The starting design is an antibody Fv directed at a bacterial WYL domain-containing protein. Its heavy chain (HC) and light chain (LC) sit over a loop near the target's C-terminus and a helix near its N-terminus.

Target sequence: MANHYEIFISAIHGMKQVKITFDSKEKGIIERICIPFDFGQSRRYKDGLDRFHFYDLDSPDGKHNLSILPEQLHGLEIIEIPFEPKDYVNWTPNWIVVRDWGLYS

Starting design: VH: QVQLVQSGAEVKKPGASVKVSCKAFGYNFTDSNMHWVRQAPGQGLEWVGWIKPDNGNARYAQKFQGRVTMTRDTSISTAYMELSRLRSDDTAVYYCARDKGVYKKKSLNYWGQGTMVTVSS VL: DIQMTQSPSSVSASVGDRVTIACQASQSVIPVLNWYQQRPGKAPQLLIYKASSLASGVPSRFSGSGSGTDFTLTINSLQPEDFATYYCQQQVLVPLTFGGGTKLEIK

Residues are numbered sequentially along each chain, not by an antibody scheme, and those without an HC or LC label belong to the target. All structures and effects described here come from computation, not from laboratory measurement.

LC V92 and LC V94 in CDR-L3 form main-chain hydrogen bonds with V98 and I96, while LC L93 rests against I96 and V97. HC W50 and HC K106 also meet V98, and HC R59 hydrogen-bonds to N94 and the W95 backbone. On the helix, LC S28 engages Y5 and E6, and HC Y103 engages H13. This design is the first baseline, against which a variant is built and compared.

Step 1 makes the replacement HC Y103G in CDR-H3, and the variant is predicted to bind more tightly. The tyrosine lies against H13 and hydrogen-bonds to it, whereas glycine only grazes D100. LC V92 meanwhile gains contact with I9, so removing the ring may let the Fv settle better against the helix. This variant becomes the baseline.

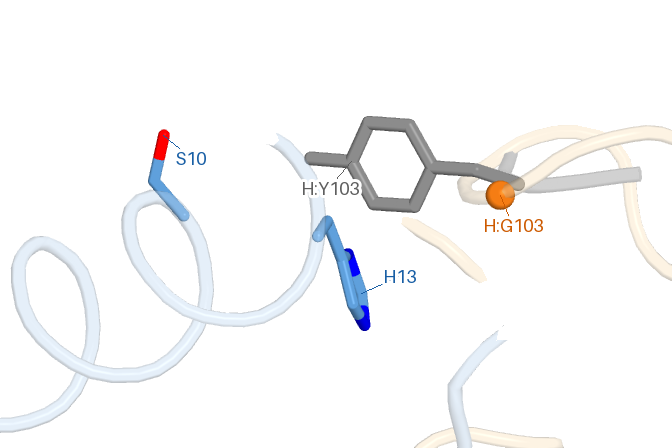
HC Y103G near S10 and H13, with the old side chain in gray, the new residue in orange and target residues in blue. Throughout, dashed lines are the polar contacts of just the one model drawn; some don't hold up in repeat predictions, and the text doesn't count them.

Step 2 combines HC D54N, LC L93V and LC V94A, and the Fv is predicted to bind far more weakly. No reliable pose emerges. HC D54 has only marginal contact with L103, but both LC replacements shorten side chains that cover I96. Lost hydrophobic packing is a plausible cause, although the replacements are not separated. The baseline stands.

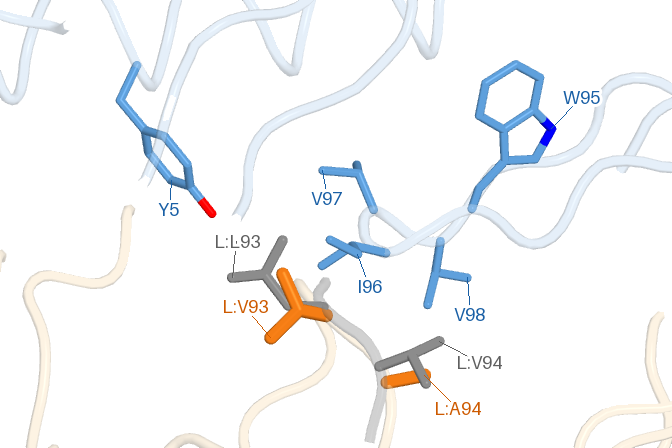
LC L93V and LC V94A beside Y5 and W95 through V98.

With HC K104Q, LC Q91W and LC V94M in step 3, predicted binding is essentially unchanged. The glutamine turns a glancing contact with H13 into packing and a hydrogen bond. The tryptophan and methionine both lean on V98, and the backbone bond to I96 survives. LC I30 reaches I9, but HC W50 loses V98, suggesting that the larger side chains partly trade one contact for another. None is kept.

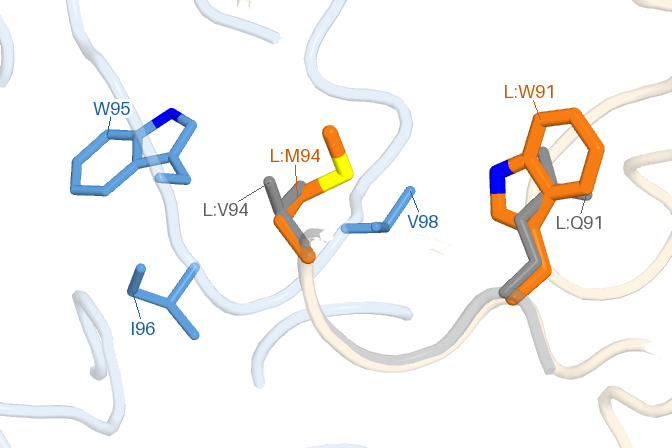
LC V94M and LC Q91W with W95, I96 and V98.

Step 4 introduces HC N57V, LC P31L and LC L96D, giving a design predicted to bind much more weakly. The light touch of HC N57 on T92 and the packing of LC P31 against H13 disappear, as do the contacts of HC W50 with V98 and LC V92 with I9. The aspartate puts a charge beside nonpolar V98, which may be costly, though its share is unknown. The set is dropped.

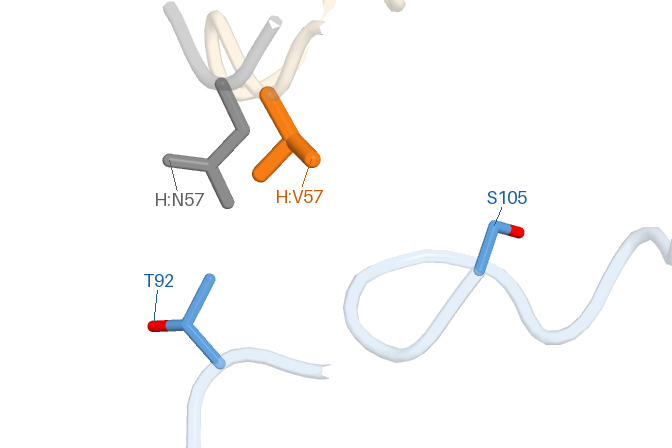
HC N57V with T92 and S105.

The step 5 variant carries HC K52S, LC L93D and LC L96I and is predicted to bind far more weakly. It cannot be placed on the target with confidence. In the baseline, HC K52 hydrogen-bonds to the S105 backbone and LC L96 just brushes V98. Serine may be too short to reach S105, and aspartate is a poor chemical match for I96 and V97. The baseline is retained.

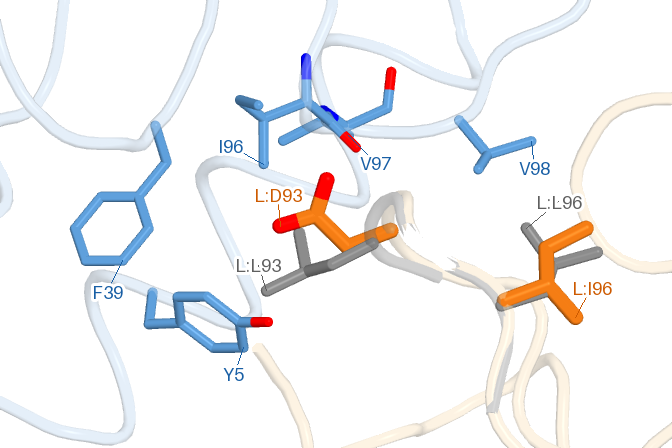
LC L93D and LC L96I, superimposed on the baseline pose, with Y5, F39 and I96 through V98.

In step 6, HC G103F yields an Fv predicted to bind more weakly. Phenylalanine exchanges the faint D100 contact for packing against H13, much like the original tyrosine. Both aromatic residues rank below glycine, which points to ring bulk or reduced backbone freedom, more than the tyrosine hydroxyl, as the likely burden. Glycine stays.

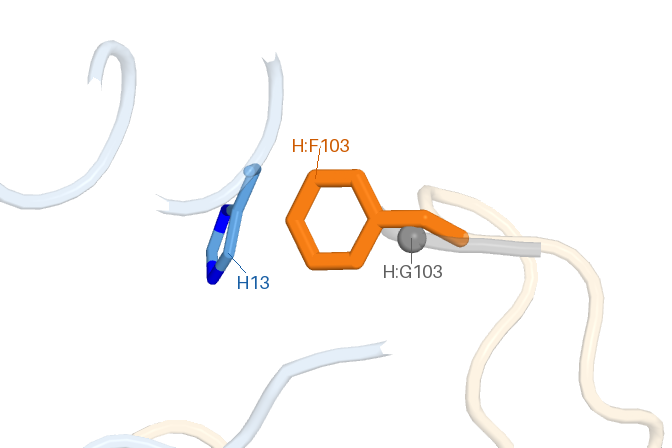
HC G103F beside H13.

Step 7 tests LC L93W, which is predicted to bind more weakly than the baseline. The indole keeps V97 and reaches I9 and F39 but gives up I96. Packing on Y5 also shifts from LC S28 to LC Q27. The new contacts apparently do not make up for leucine's fit against the loop, and the replacement is set aside.

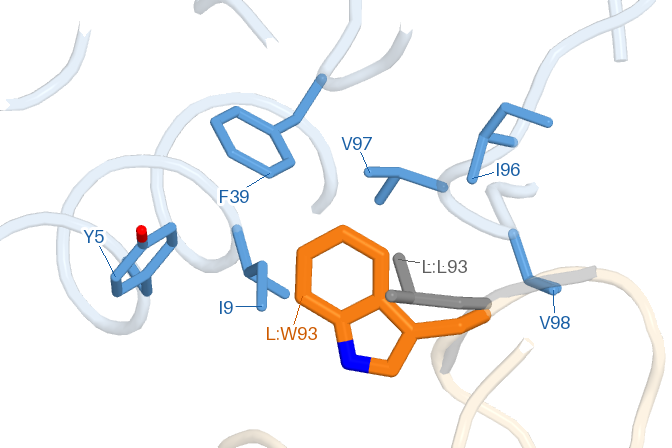
LC L93W among Y5, I9, F39 and I96 through V98.

Step 8 makes LC L93R, and this variant is predicted to bind far more weakly. Arginine forms a salt bridge with D50 and still meets I96, but loses V97. The ion pair probably cannot repay the cost of bringing a charge into largely nonpolar surroundings. Leucine remains.

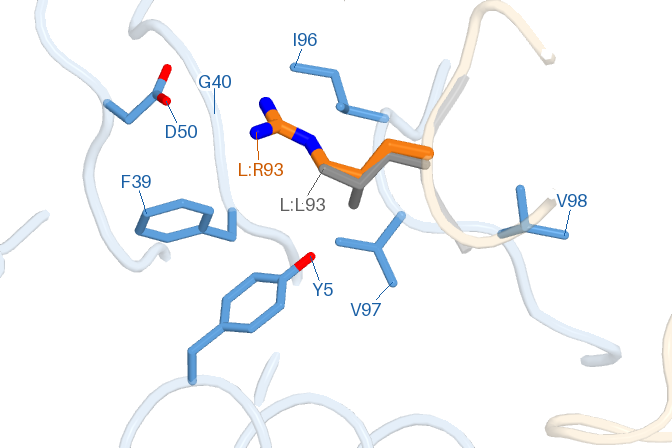
LC L93R with Y5, F39, D50 and I96 through V98.

HC G101I, HC V102Y and LC L93K enter together in step 9, and the result is predicted to bind much more weakly. No dependable pose is available to explain it. The HC replacements add bulk where the original residues only skim D100, while lysine brings a charge to the position facing I96 and V97. Either change could interfere, and nothing is carried forward.

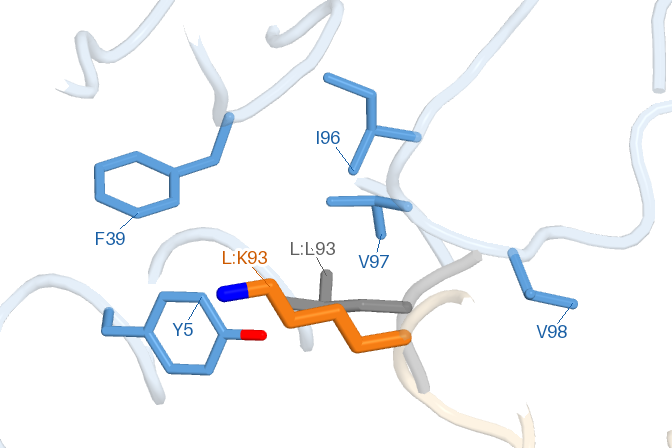
LC L93K with Y5, F39 and I96 through V98.

Step 10, HC K106R, leaves predicted binding about the same. In the current baseline the lysine makes only slight contact with D100, whereas arginine forms a salt bridge there and lies against V98. Surface salt bridges often return little more than the cost of shedding water, which may apply here. The baseline keeps lysine.

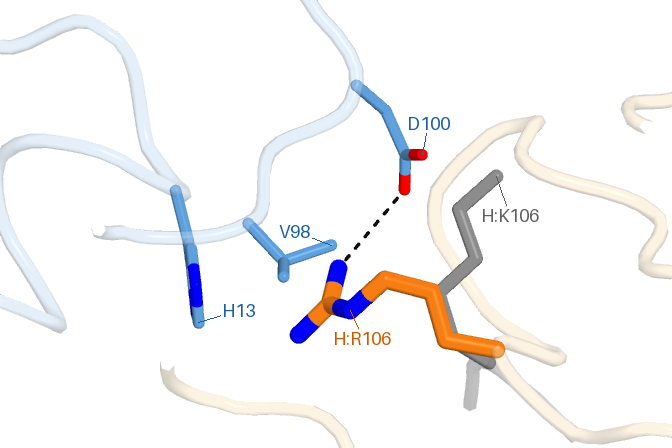
HC K106R with H13, V98 and D100.

After LC L93P in step 11, the Fv is predicted to bind far more weakly. Its placement is uncertain, so the cause can only be inferred. Proline lacks leucine's reach toward I96 and V97, and it constrains the backbone between LC V92 and LC V94, which pair with the target loop. It is not adopted.

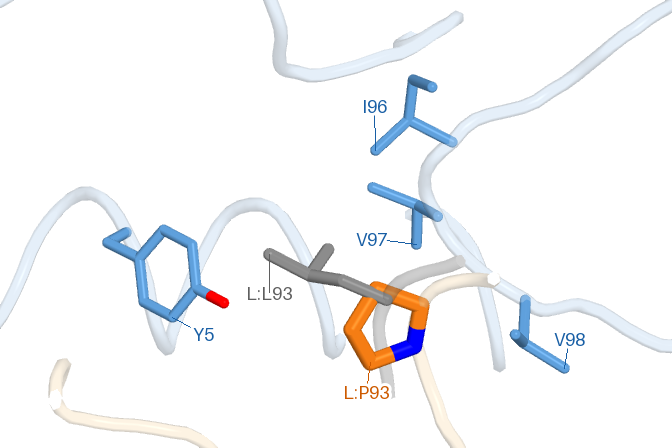
LC L93P, overlaid on the baseline pose, with Y5 and I96 through V98.

Step 12 places LC S28Y in CDR-L1, producing a variant predicted to bind more weakly. The serine fits against Y5 and E6 and hydrogen-bonds to both, using its backbone for Y5. Tyrosine touches A2 and Y5 but loses those bonds, suggesting that a small polar residue better suits this end of the helix. Serine is retained.

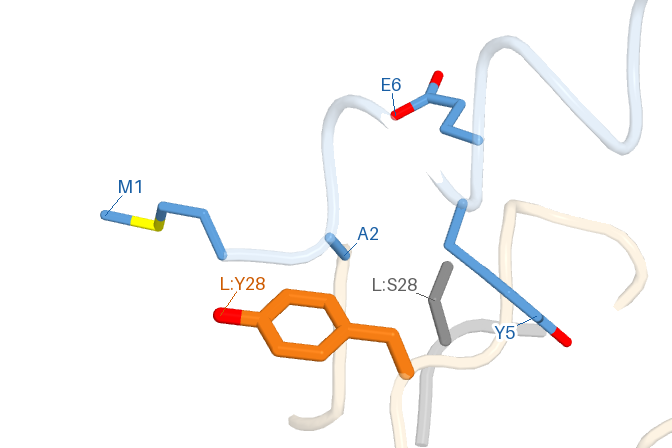
LC S28Y with M1, A2, Y5 and E6.

Step 13 combines HC S32H, HC D54Y and LC I30L, and the design is predicted to bind more tightly. The tyrosine in CDR-H2 rests on L103, which aspartate scarcely reaches, and hydrogen-bonds to the G102 backbone. The leucine lies against E6 and I9, where isoleucine has no lasting contact. HC position 32 has no stable target contact before or after. The contacts thus point to HC Y54 and LC L30, although neither is tested alone. All three replacements enter the baseline.

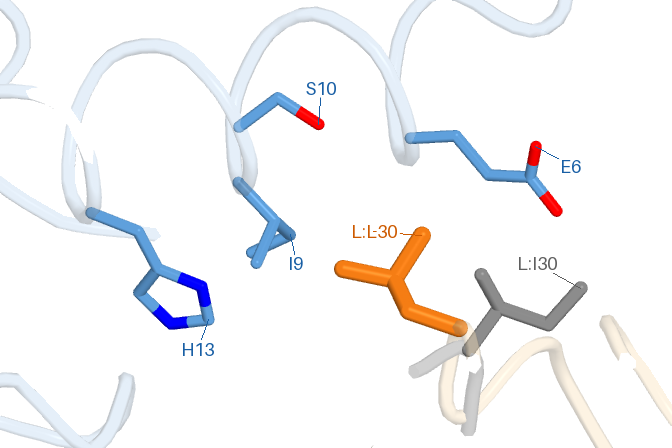
LC I30L with E6, I9, S10 and H13.

With LC P31D in step 14, the Fv is predicted to bind more tightly than that new baseline. Neither proline nor aspartate holds a consistent target contact in this background, so direct contacts do not explain the gain. Elsewhere, the HC G103 backbone acquires a hydrogen bond to D100, possibly through a small shift in how the Fv sits. The replacement is kept.

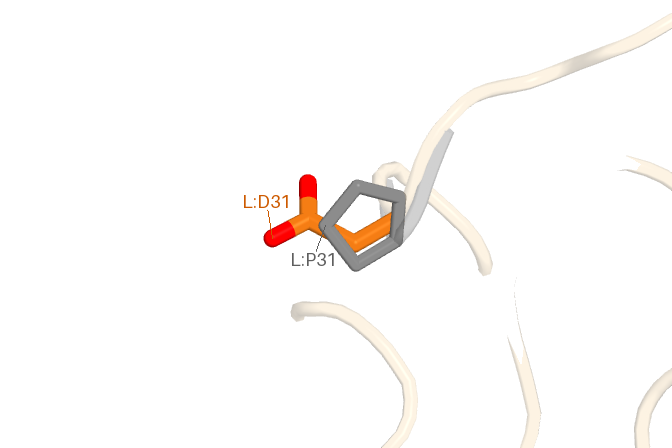
LC P31D, with no target residue near enough to be shown.

Step 15 brings in HC R59Q, LC L93F and HC K104Y, a combination predicted to bind far more weakly. Glutamine keeps the hydrogen bond to the W95 backbone but not to that of N94. Phenylalanine holds V97 and gains I9 while losing Y5 and I96, and tyrosine adds packing on H13 that lysine lacks. HC K52 and HC N57 gain contacts with S105 and P93, respectively, but HC W50 leaves V98 and LC S28 loses its backbone bond to Y5. The losses appear to dominate, though no single replacement can be blamed, and the baseline stands.

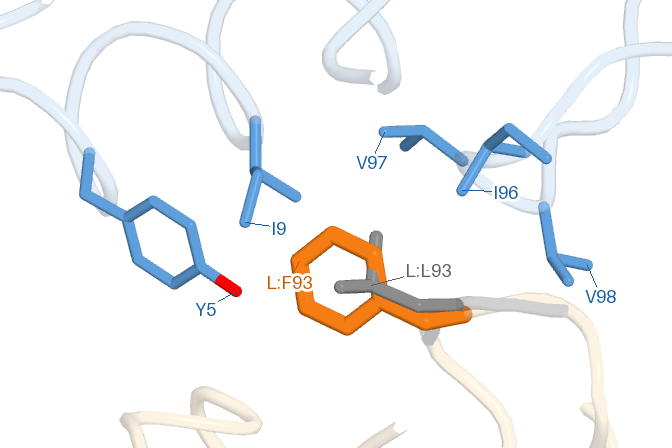
LC L93F with Y5, I9 and I96 through V98.

The highest-ranked design is the step 14 variant, which carries HC S32H, HC D54Y, HC Y103G, LC I30L and LC P31D. It has a confidently modelled interface and is predicted to bind far more tightly than the start.

Final design: VH: QVQLVQSGAEVKKPGASVKVSCKAFGYNFTDHNMHWVRQAPGQGLEWVGWIKPYNGNARYAQKFQGRVTMTRDTSISTAYMELSRLRSDDTAVYYCARDKGVGKKKSLNYWGQGTMVTVSS VL: DIQMTQSPSSVSASVGDRVTIACQASQSVLDVLNWYQQRPGKAPQLLIYKASSLASGVPSRFSGSGSGTDFTLTINSLQPEDFATYYCQQQVLVPLTFGGGTKLEIK

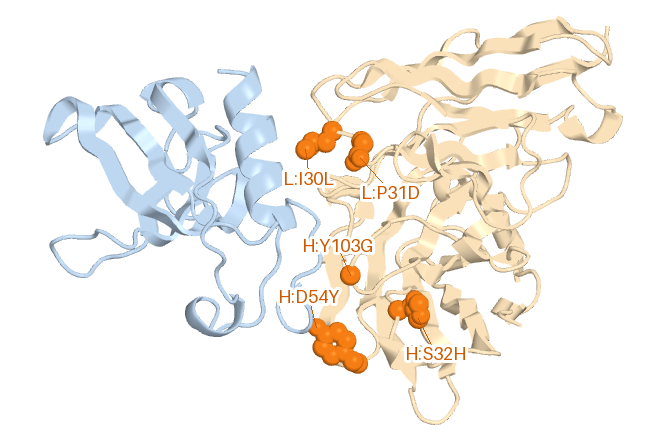
The final complex, with the target in pale blue, the Fv in pale orange and side chains that differ from the start as orange spheres.

For this target, the predictions favor a binder that pairs its backbone with I96 and V98 through LC V92 and LC V94, with a medium-sized aliphatic side chain, LC L93, between them. Tryptophan, arginine and proline each rank below that leucine, as does every combination that replaces it. Along the target loop, the best model places aromatic HC W50 and HC Y54 against V98 and L103, while the long hydrogen-bond donors HC R59 and HC K52 reach the backbone at N94, W95 and S105. At the helix it uses small, polar LC S28 at Y5 and E6 and hydrophobic LC L30 at I9. Glycine is preferred at HC position 103, and aspartate over proline at LC position 31, the latter for no evident direct reason. The predictions argue against aromatic rings at HC position 103 or LC position 28, against charge, extra bulk or proline at LC position 93, and against giving up existing loop packing for a new salt bridge.